Engineer: The target is FliJ, a bacterial protein involved in flagellar export. The site runs along its helices, where nonpolar side chains lie among charged ones.

The target sequence is: MRRFRFRLERVLRYRESREEAAYRALQDAVRQRLEHESAIEQVRAQMRALAEASLRPEEWVERERTLMALQTRLERLLDTLPLLQEQEAHAREVYLHLRREREALSRLRQRAYEQFQTELQRALQTEMDEVVALAYQRVVPENPSADTGNPDAH

The starting minibinder, 66 residues long, is: MSSFLSLRDFNFRALVASVLRAIADDDDDDDDEDDDDRAERYQRAFNIALEVQFEYIDAVIDQIRR

Predicted starting complex, target first:
Amino acid sequence: MRRFRFRLERVLRYRESREEAAYRALQDAVRQRLEHESAIEQVRAQMRALAEASLRPEEWVERERTLMALQTRLERLLDTLPLLQEQEAHAREVYLHLRREREALSRLRQRAYEQFQTELQRALQTEMDEVVALAYQRVVPENPSADTGNPDAH
Amino acid sequence: MSSFLSLRDFNFRALVASVLRAIADDDDDDDDEDDDDRAERYQRAFNIALEVQFEYIDAVIDQIRR
């Protein structure tokens, strides 16, 4: 039974699994950064809305208190953003490394499959040549020495 | 020279006070100043400081995104 078997199939499947996990980790890092940037924009929008409010003087202390709290929250968000950027860059580097490793094995598997296909075609051509030779023996007058002369049948 | 900006270095209340003093120095001293005049001057200082705060926040964000 002639079936294609790649000697490193288990290694390739392992690398595919690692690449896939690293891709999910990269997607999570990107999502975290984007959610964080959205939170920054929401705080900025809250500060602008508070600044545009028409307030009486007795309400100014509370407005200032709220603005200071929003600034403190914004400080924390802005401190965290570079850390999320670093996390994303690291996850991207890991993913790209694992993708390159998996691609190398995928190319090796493809070459092995092409060699298998070439060998299979040679075997089928040899069987066809033998069939033709046997059919030709039934039509051509008998010569026992000629029957031993078909090396391509093997 | 590095221009590292941190939002922690921006003191809103100090800026309001500074702008308020600058506005008061431009106005003539007037013993007849009432509560409406002081409130208007405070609102002007607050608005100026707030605009500077937004510009500073923009600069910090631009620094991070570079």
């Amino acid at each position: 039974m002639r079936r294609f078997r790649f000697r490193l199939e288990r290694v390739l499947r392992y690398r595919e699994s690692r690449e896939e996990a690293a891709y999910r980790a990269l997607q999570d890092a990107v999502r975290q950064r984007l959610e964080h940037e959205s939170a920054i924009e929401q705080v900025r929008a809250q500060m602008r809305a508070l600044a545009e409010a028409s307030l009486r003087p007795e309400e100014w202390v509370e407005r200032e208190r709220t603005l200071m709290a929003l600034q403190t929250r914004l400080e924390r968000l802005l401190d965290t953003l570079p850390l999320l950027q670093e996390q994303e860059a690291h996850a991207r580097e890991v993913y790209l490394h694992l993708r390159r490793e998996r691609e190398a094995l995928s190319r090796l598997r493809q070459r092995a499959y092409e060699q298998f296909q070439t060998e299979l075609q040679r075997a089928l051509q040899t069987e066809m040549d033998e069939v033709v030779a046997l059919a030709y023996q039934r039509v051509v007058p008998e010569n026992p020495s000629a029957d031993t002369g078909n090396p391509d049948a093997h | 020279m590095s221009s590292f900006l941190s939002l922690r270095d921006f003191n809103f209340r100090a800026l309001v006070a500074s702008v308020l003093r600058a506005i008061a120095d431009d106005d003539d001293d007037d013993d007849d100043e009432d509560d409406d005049d002081r409130a208007e001057r405070y609102q002007r200082a607050f608005n100026i400081a707030l605009e500077v705060q937004f510009e500073y926040i923009d600069a910090v964000i631009d620094q991070i995104r570079r």

How do they fit together?

Analyst: The binder's second helix lies along target residues including Trp60, Leu67, Met47 and Leu78. Its first helix and the preceding loop add contacts from target Glu64 to Asp79. Every structure and every change in binding here is predicted, not measured. Each candidate is compared with the working design, meaning the best so far.

Engineer: Does F12Y gain or lose predicted affinity?

Analyst: It loses predicted affinity. In the first helix, tyrosine rests against target Leu67 just as phenylalanine does. Elsewhere, binder Gln53 picks up target Met47, while binder Gln43 loses its packing against target Trp60. The added hydroxyl may suit this nonpolar spot poorly, so Phe12 stays.

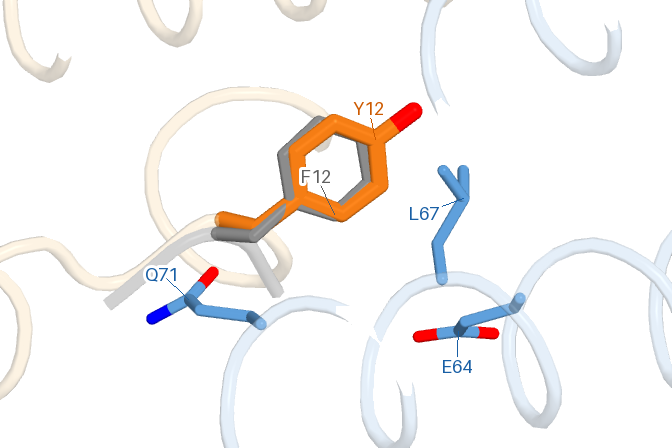
F12Y near target Glu64, Leu67 and Gln71, with the old side chain gray, the new one orange and target residues blue. Throughout, dashed lines are the polar contacts of just the one model drawn; some don't hold up in repeat predictions, and the text doesn't count them.

Engineer: Does computed binding rise after L7T?

Analyst: No, it is predicted to fall. Binder Leu7, in the loop, lies against target Gln71, Leu74 and Glu75, whereas threonine cannot be placed reliably. It is probably too short and polar to fill that space.

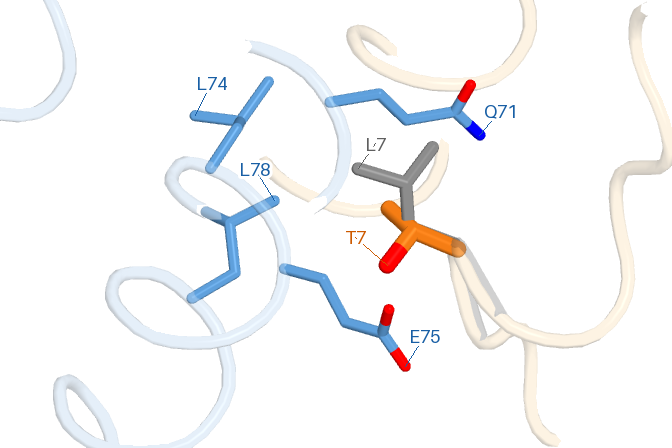
L7T beside target Gln71, Leu74, Glu75 and Leu78.

Engineer: Is the modelled effect of F10W positive, negative or null?

Analyst: Strongly negative. Binder Phe10 hydrogen-bonds to target Gln71 through the loop's backbone, and tryptophan's position is uncertain. The larger ring may disturb the loop shape that presents this bond.

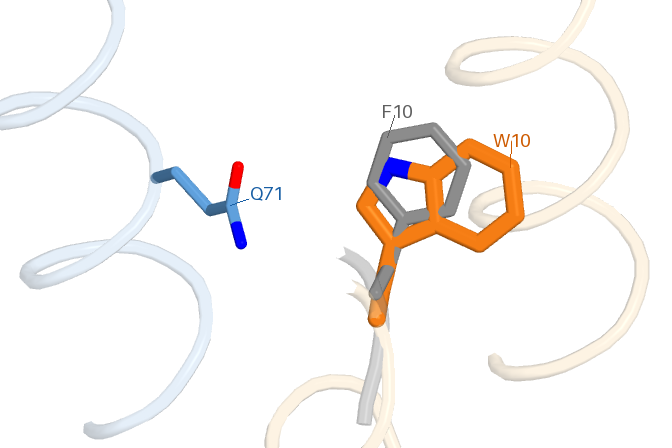
F10W with target Gln71.

Engineer: Any expected binding benefit from Q53M?

Analyst: Yes, a predicted benefit. This second-helix position trades a hydrogen bond to target Gln71 for packing against target Met47 and Leu67, although binder Leu50 loses touch with that leucine. A flexible, nonpolar chain seems to suit these greasy neighbours better than an amide. Q53M joins the working design.

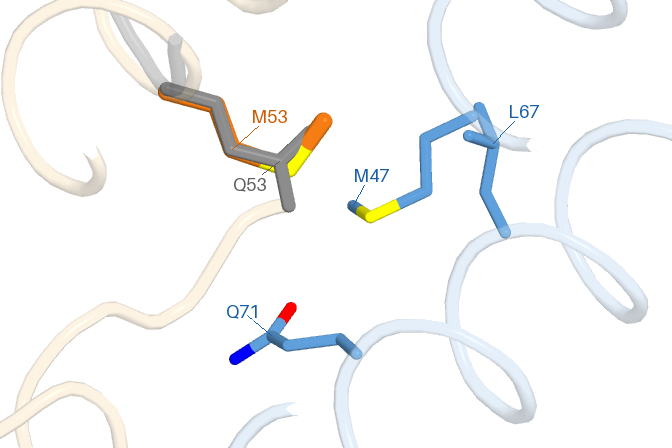
Q53M among target Met47, Leu67 and Gln71.

Engineer: Is the F46Y candidate predicted to bind more strongly?

Analyst: No, it is predicted to bind far more weakly. The ring, on the second helix, still meets target Arg63 and Leu67 and adds a hydrogen bond to the arginine. However, binder Leu7 loses a backbone bond to target Gln71, and binder Ile61 loses target Arg44. Accommodating the hydroxyl may shift the wider interface.

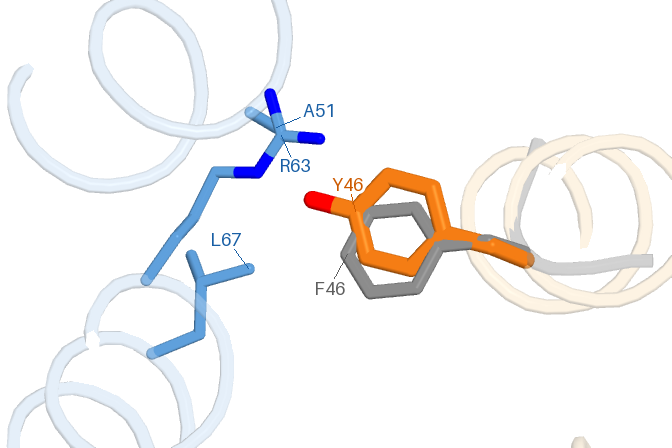
F46Y near target Ala51, Arg63 and Leu67.

Engineer: Tell me whether A39V gains or loses affinity in the prediction.

Analyst: Neither; computed affinity is about unchanged. Both side chains touch target Trp60 from the second helix, and the candidate lacks the backbone bond from binder Leu7 to target Gln71. The extra bulk brings no evident advantage, so the binder keeps Ala39.

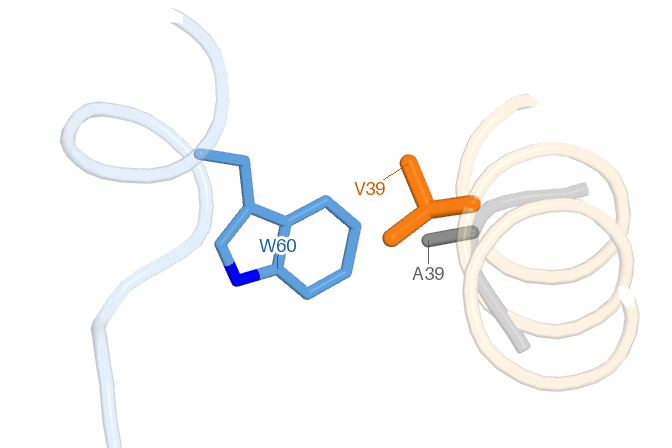
A39V beside target Trp60.

Engineer: Does modelled binding rise with L7F?

Analyst: No, modelled binding falls. Phenylalanine keeps leucine's packing partners and reaches target Leu78, but the backbone bond to target Gln71 disappears. Farther off, binder Arg65 gains a salt bridge to target Glu37, and binder Arg13 stops packing against target Glu64. The ring may fit only by displacing the loop.

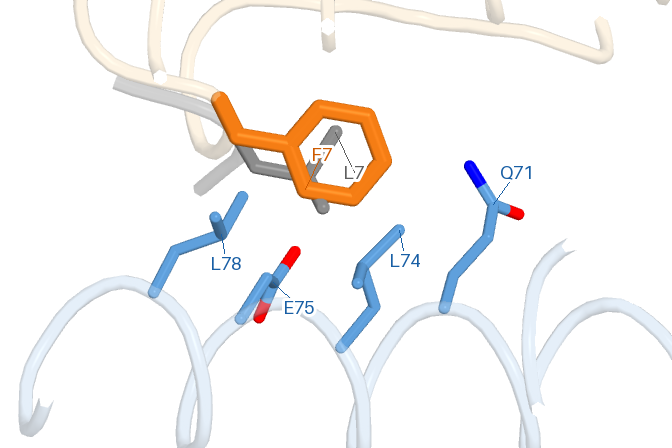
L7F with target Gln71, Leu74, Glu75 and Leu78.

Engineer: What is the predicted effect of L7Y on affinity?

Analyst: Negative, by a wide predicted margin. Where leucine offers both packing and a backbone bond, tyrosine has no dependable placement. A bulky ring with a polar tip appears a poor match for the patch around target Leu74.

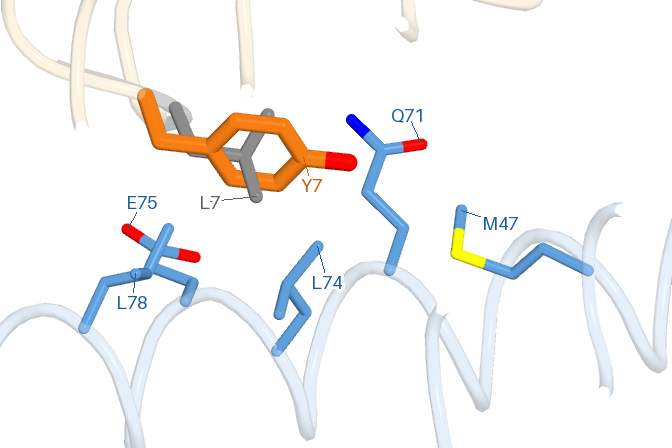
L7Y near target Met47, Gln71, Leu74, Glu75 and Leu78.

Engineer: Any computed benefit from R65N?

Analyst: Yes, predicted binding improves. At the end of the second helix, arginine only grazes target Glu41 and Gln85, while asparagine hydrogen-bonds to that glutamine. Binder Leu7 and Leu50 also gain contact with target Leu78 and Leu67, respectively. A short amide may settle here more readily than a long, mobile chain. The working design now carries Q53M and R65N.

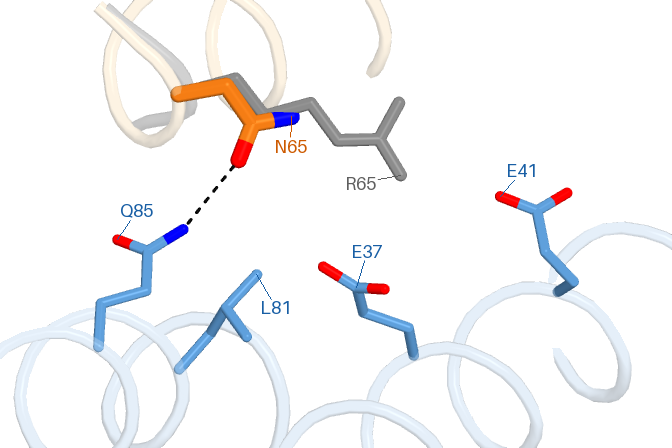
R65N with target Glu37, Glu41, Leu81 and Gln85.

Engineer: Is L20F expected to bind more tightly?

Analyst: No, the prediction is comparable. Neither residue at this first-helix position makes lasting contact with the target, which probably explains the indifference. The mutation is not kept.

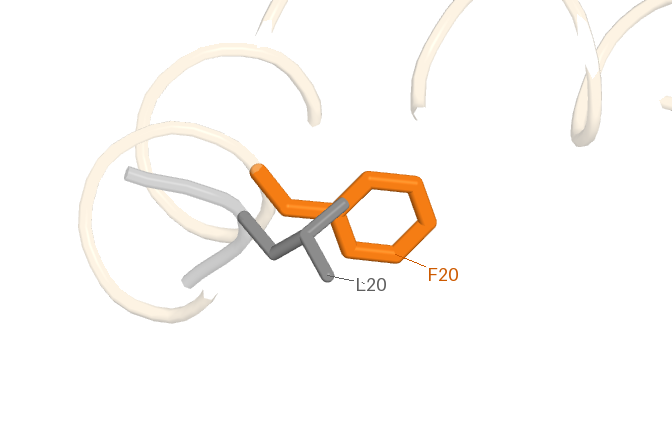
L20F, with no target residue close enough to draw.

Engineer: Does M53N gain or lose computed affinity?

Analyst: It loses a great deal in the prediction. In the working design, Met53 nestles against target Met47 and Gln71; asparagine only hydrogen-bonds to the latter. Binder Leu7 loses its packing on that glutamine, binder Phe10 its backbone bond, and binder Phe12 its contact with target Leu67. A hydrogen bond gained between binder Tyr42 and target Glu64 apparently cannot compensate.

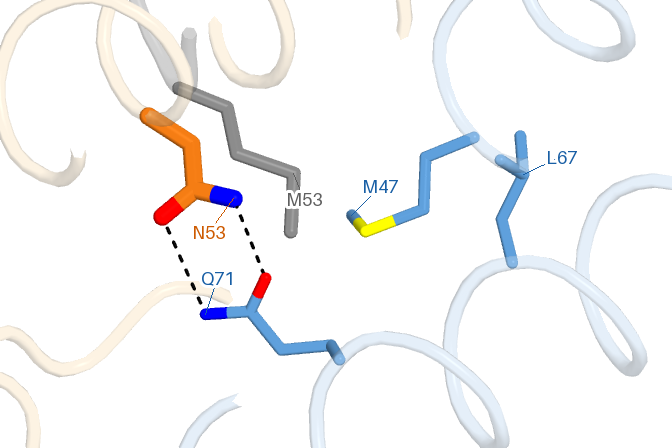
M53N among target Met47, Leu67 and Gln71.

Engineer: Does predicted binding go up after F10N?

Analyst: No, it is predicted to drop sharply. Asparagine has no well-defined position, leaving the backbone bond to target Gln71 in doubt. Since tryptophan also fares badly, phenylalanine's particular shape may organize the loop, though its target contacts alone do not show how.

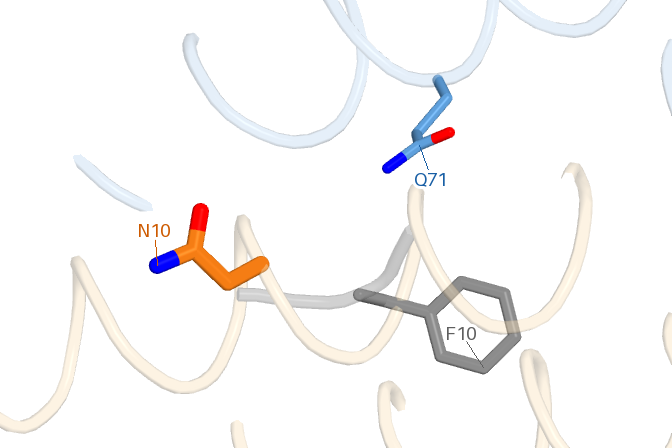
F10N beside target Gln71.

Engineer: Is M53Y positive, negative or null for modelled affinity?

Analyst: The modelled effect is strongly negative. Tyrosine still touches target Met47 and Gln71, but that glutamine loses its packing with binder Leu7 and its bond to binder Phe10. The rigid, hydroxyl-tipped ring may crowd the spot where the loop docks.

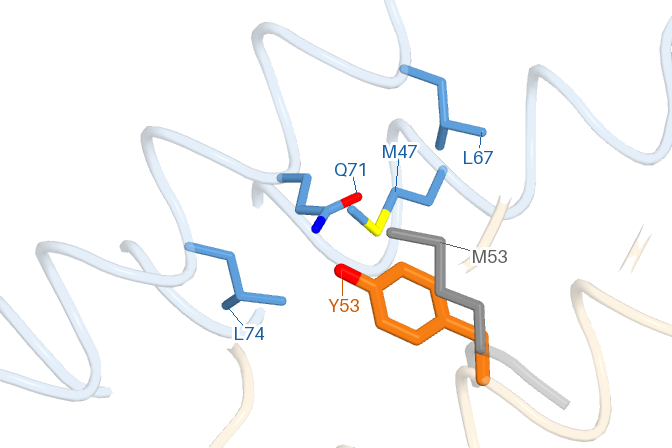
M53Y with target Met47, Leu67, Gln71 and Leu74.

Engineer: Any predicted benefit from R8N?

Analyst: None. It is a predicted liability. Both residues reach target Glu75 from the loop, but the short, neutral asparagine cannot keep arginine's salt bridge to target Asp79, which is the likely cost. Binder Met53 also shifts from target Gln71 to Leu67.

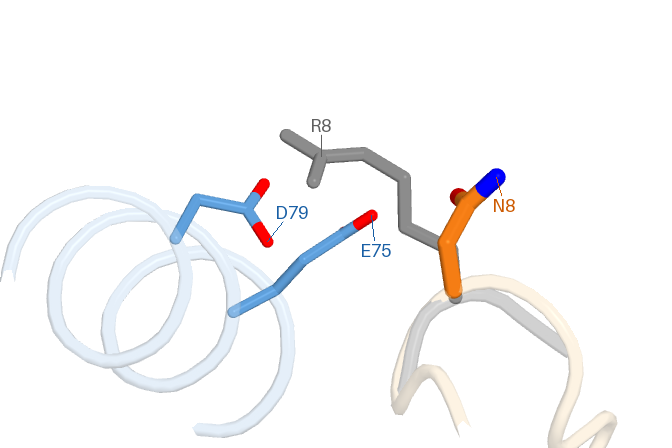
R8N near target Glu75 and Asp79.

Engineer: Is the M53F candidate expected to bind more strongly?

Analyst: No, it is expected to bind more weakly. Phenylalanine retains target Met47 and Gln71 and adds Leu67, while binder Leu7 loses target Leu78. Being nonpolar seems insufficient here, and methionine's flexibility probably matters too. The working design keeps Met53.

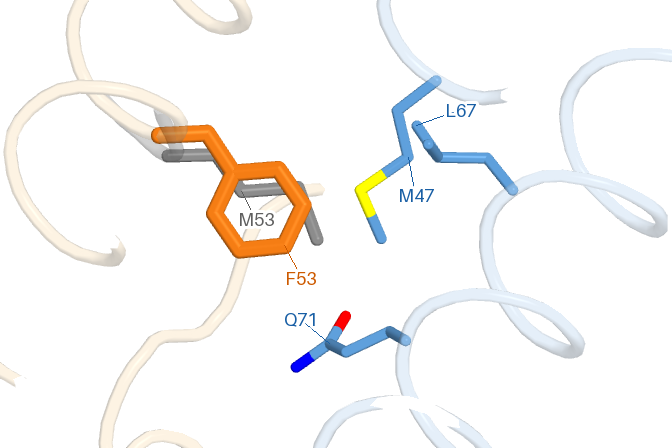
M53F among target Met47, Leu67 and Gln71.

Engineer: Does D58E gain or lose predicted affinity?

Analyst: Neither; the prediction is about level. Either acid forms a salt bridge from the second helix to target Arg44, suggesting that this pairing tolerates the extra length. Binder Asp58 stays.

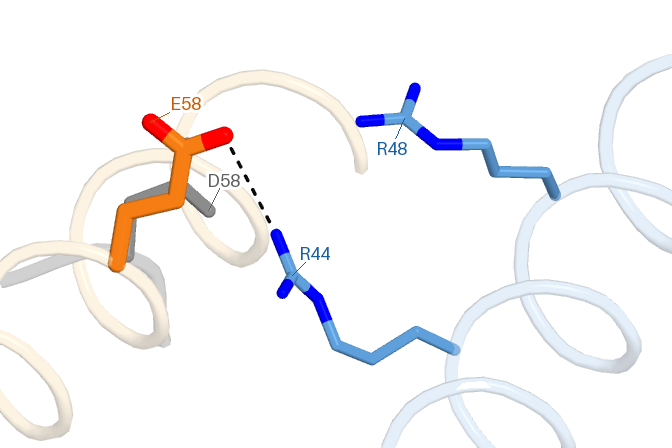
D58E beside target Arg44 and Arg48.

Engineer: Does computed binding rise after L50E?

Analyst: No, computed binding falls steeply. Binder Leu50, midway along the second helix, sits against target Ala51 and Leu67, while glutamate cannot be positioned with confidence. Burying a charge against those nonpolar residues is probably costly.

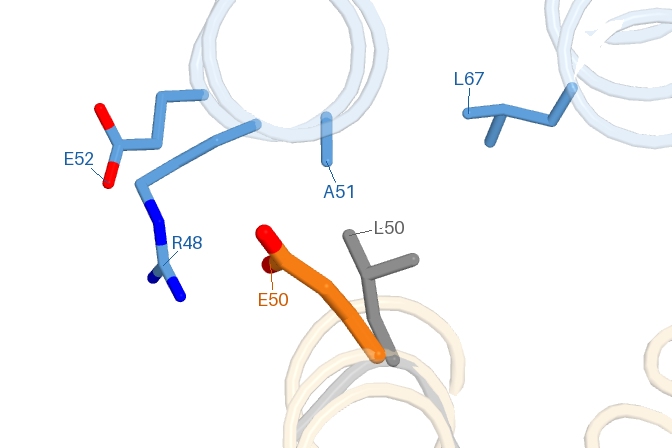
L50E near target Arg48, Ala51, Glu52 and Leu67.

Engineer: Is the predicted effect of F54M positive, negative or null?

Analyst: Positive. On the second helix, phenylalanine contacts target Met47, Arg48 and Ala51. Methionine keeps the first two and exchanges the alanine for target Arg44. A flexible chain may follow the arginines' hydrocarbon stems better than a flat ring. F54M enters the working design.

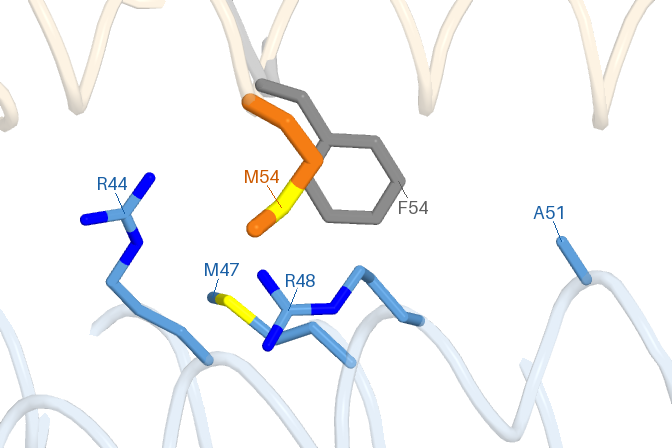
F54M with target Arg44, Met47, Arg48 and Ala51.

Engineer: Any expected binding benefit from R13H?

Analyst: No predicted benefit, and no harm. Arginine's salt bridge from the first helix to target Glu64 becomes a histidine hydrogen bond, so either polar contact seems to serve. The binder keeps Arg13.

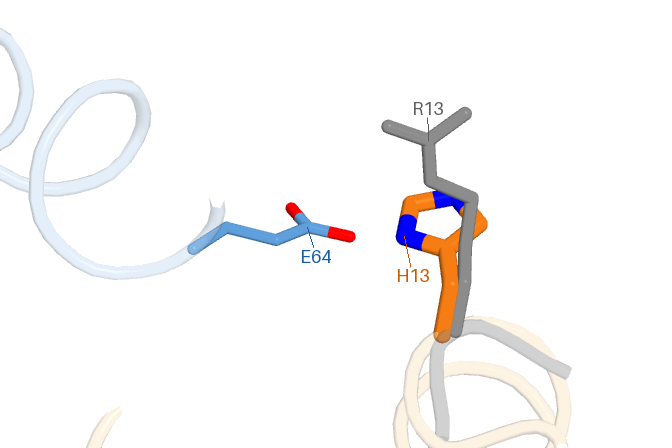
R13H beside target Glu64.

Engineer: Which design comes out best overall?

Analyst: The one carrying Q53M, F54M and R65N. It is predicted to bind far better than the starting design, and its interface is modelled with confidence.

Its sequence is: MSSFLSLRDFNFRALVASVLRAIADDDDDDDDEDDDDRAERYQRAFNIALEVMMEYIDAVIDQINR

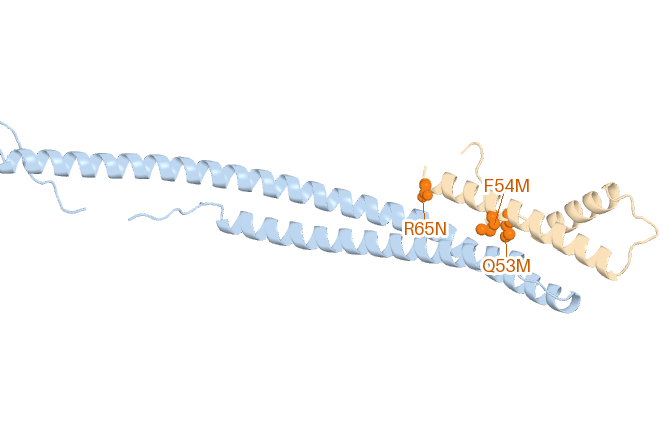
The whole final complex, with the target pale blue, the binder pale orange and the side chains changed by Q53M, F54M and R65N as orange spheres.

Engineer: So what does this target want from a binder?

Analyst: The predictions favor a nonpolar face on the binder's second helix, where Phe46, Leu50, Met53, Met54, Ile57, Ile61 and Ile64 cover the target surface around Leu67, Met47, Leu74 and Leu78. Flexible methionine does best among the residues tried at 53 and 54. In the binder's loop, they favor Leu7 and Phe10, both bonding through the backbone to target Gln71, and the positive Arg8 near target Glu75 and Asp79.

Around that core, they favor a short amide at binder position 65, facing target Gln85. They accept either acid at 58, opposite target Arg44, and arginine or histidine at 13, opposite target Glu64. The larger residues tried at binder positions 39 and 20 offer nothing.

On the binder, the predictions argue against hydroxyls on Phe12 or Phe46, a negative charge at 50, amides or aromatic rings at 53, and swaps that change the size or charge of those loop residues. A new hydrogen bond or extra contact is worth judging by what the rest of the interface gives up, especially around target Gln71.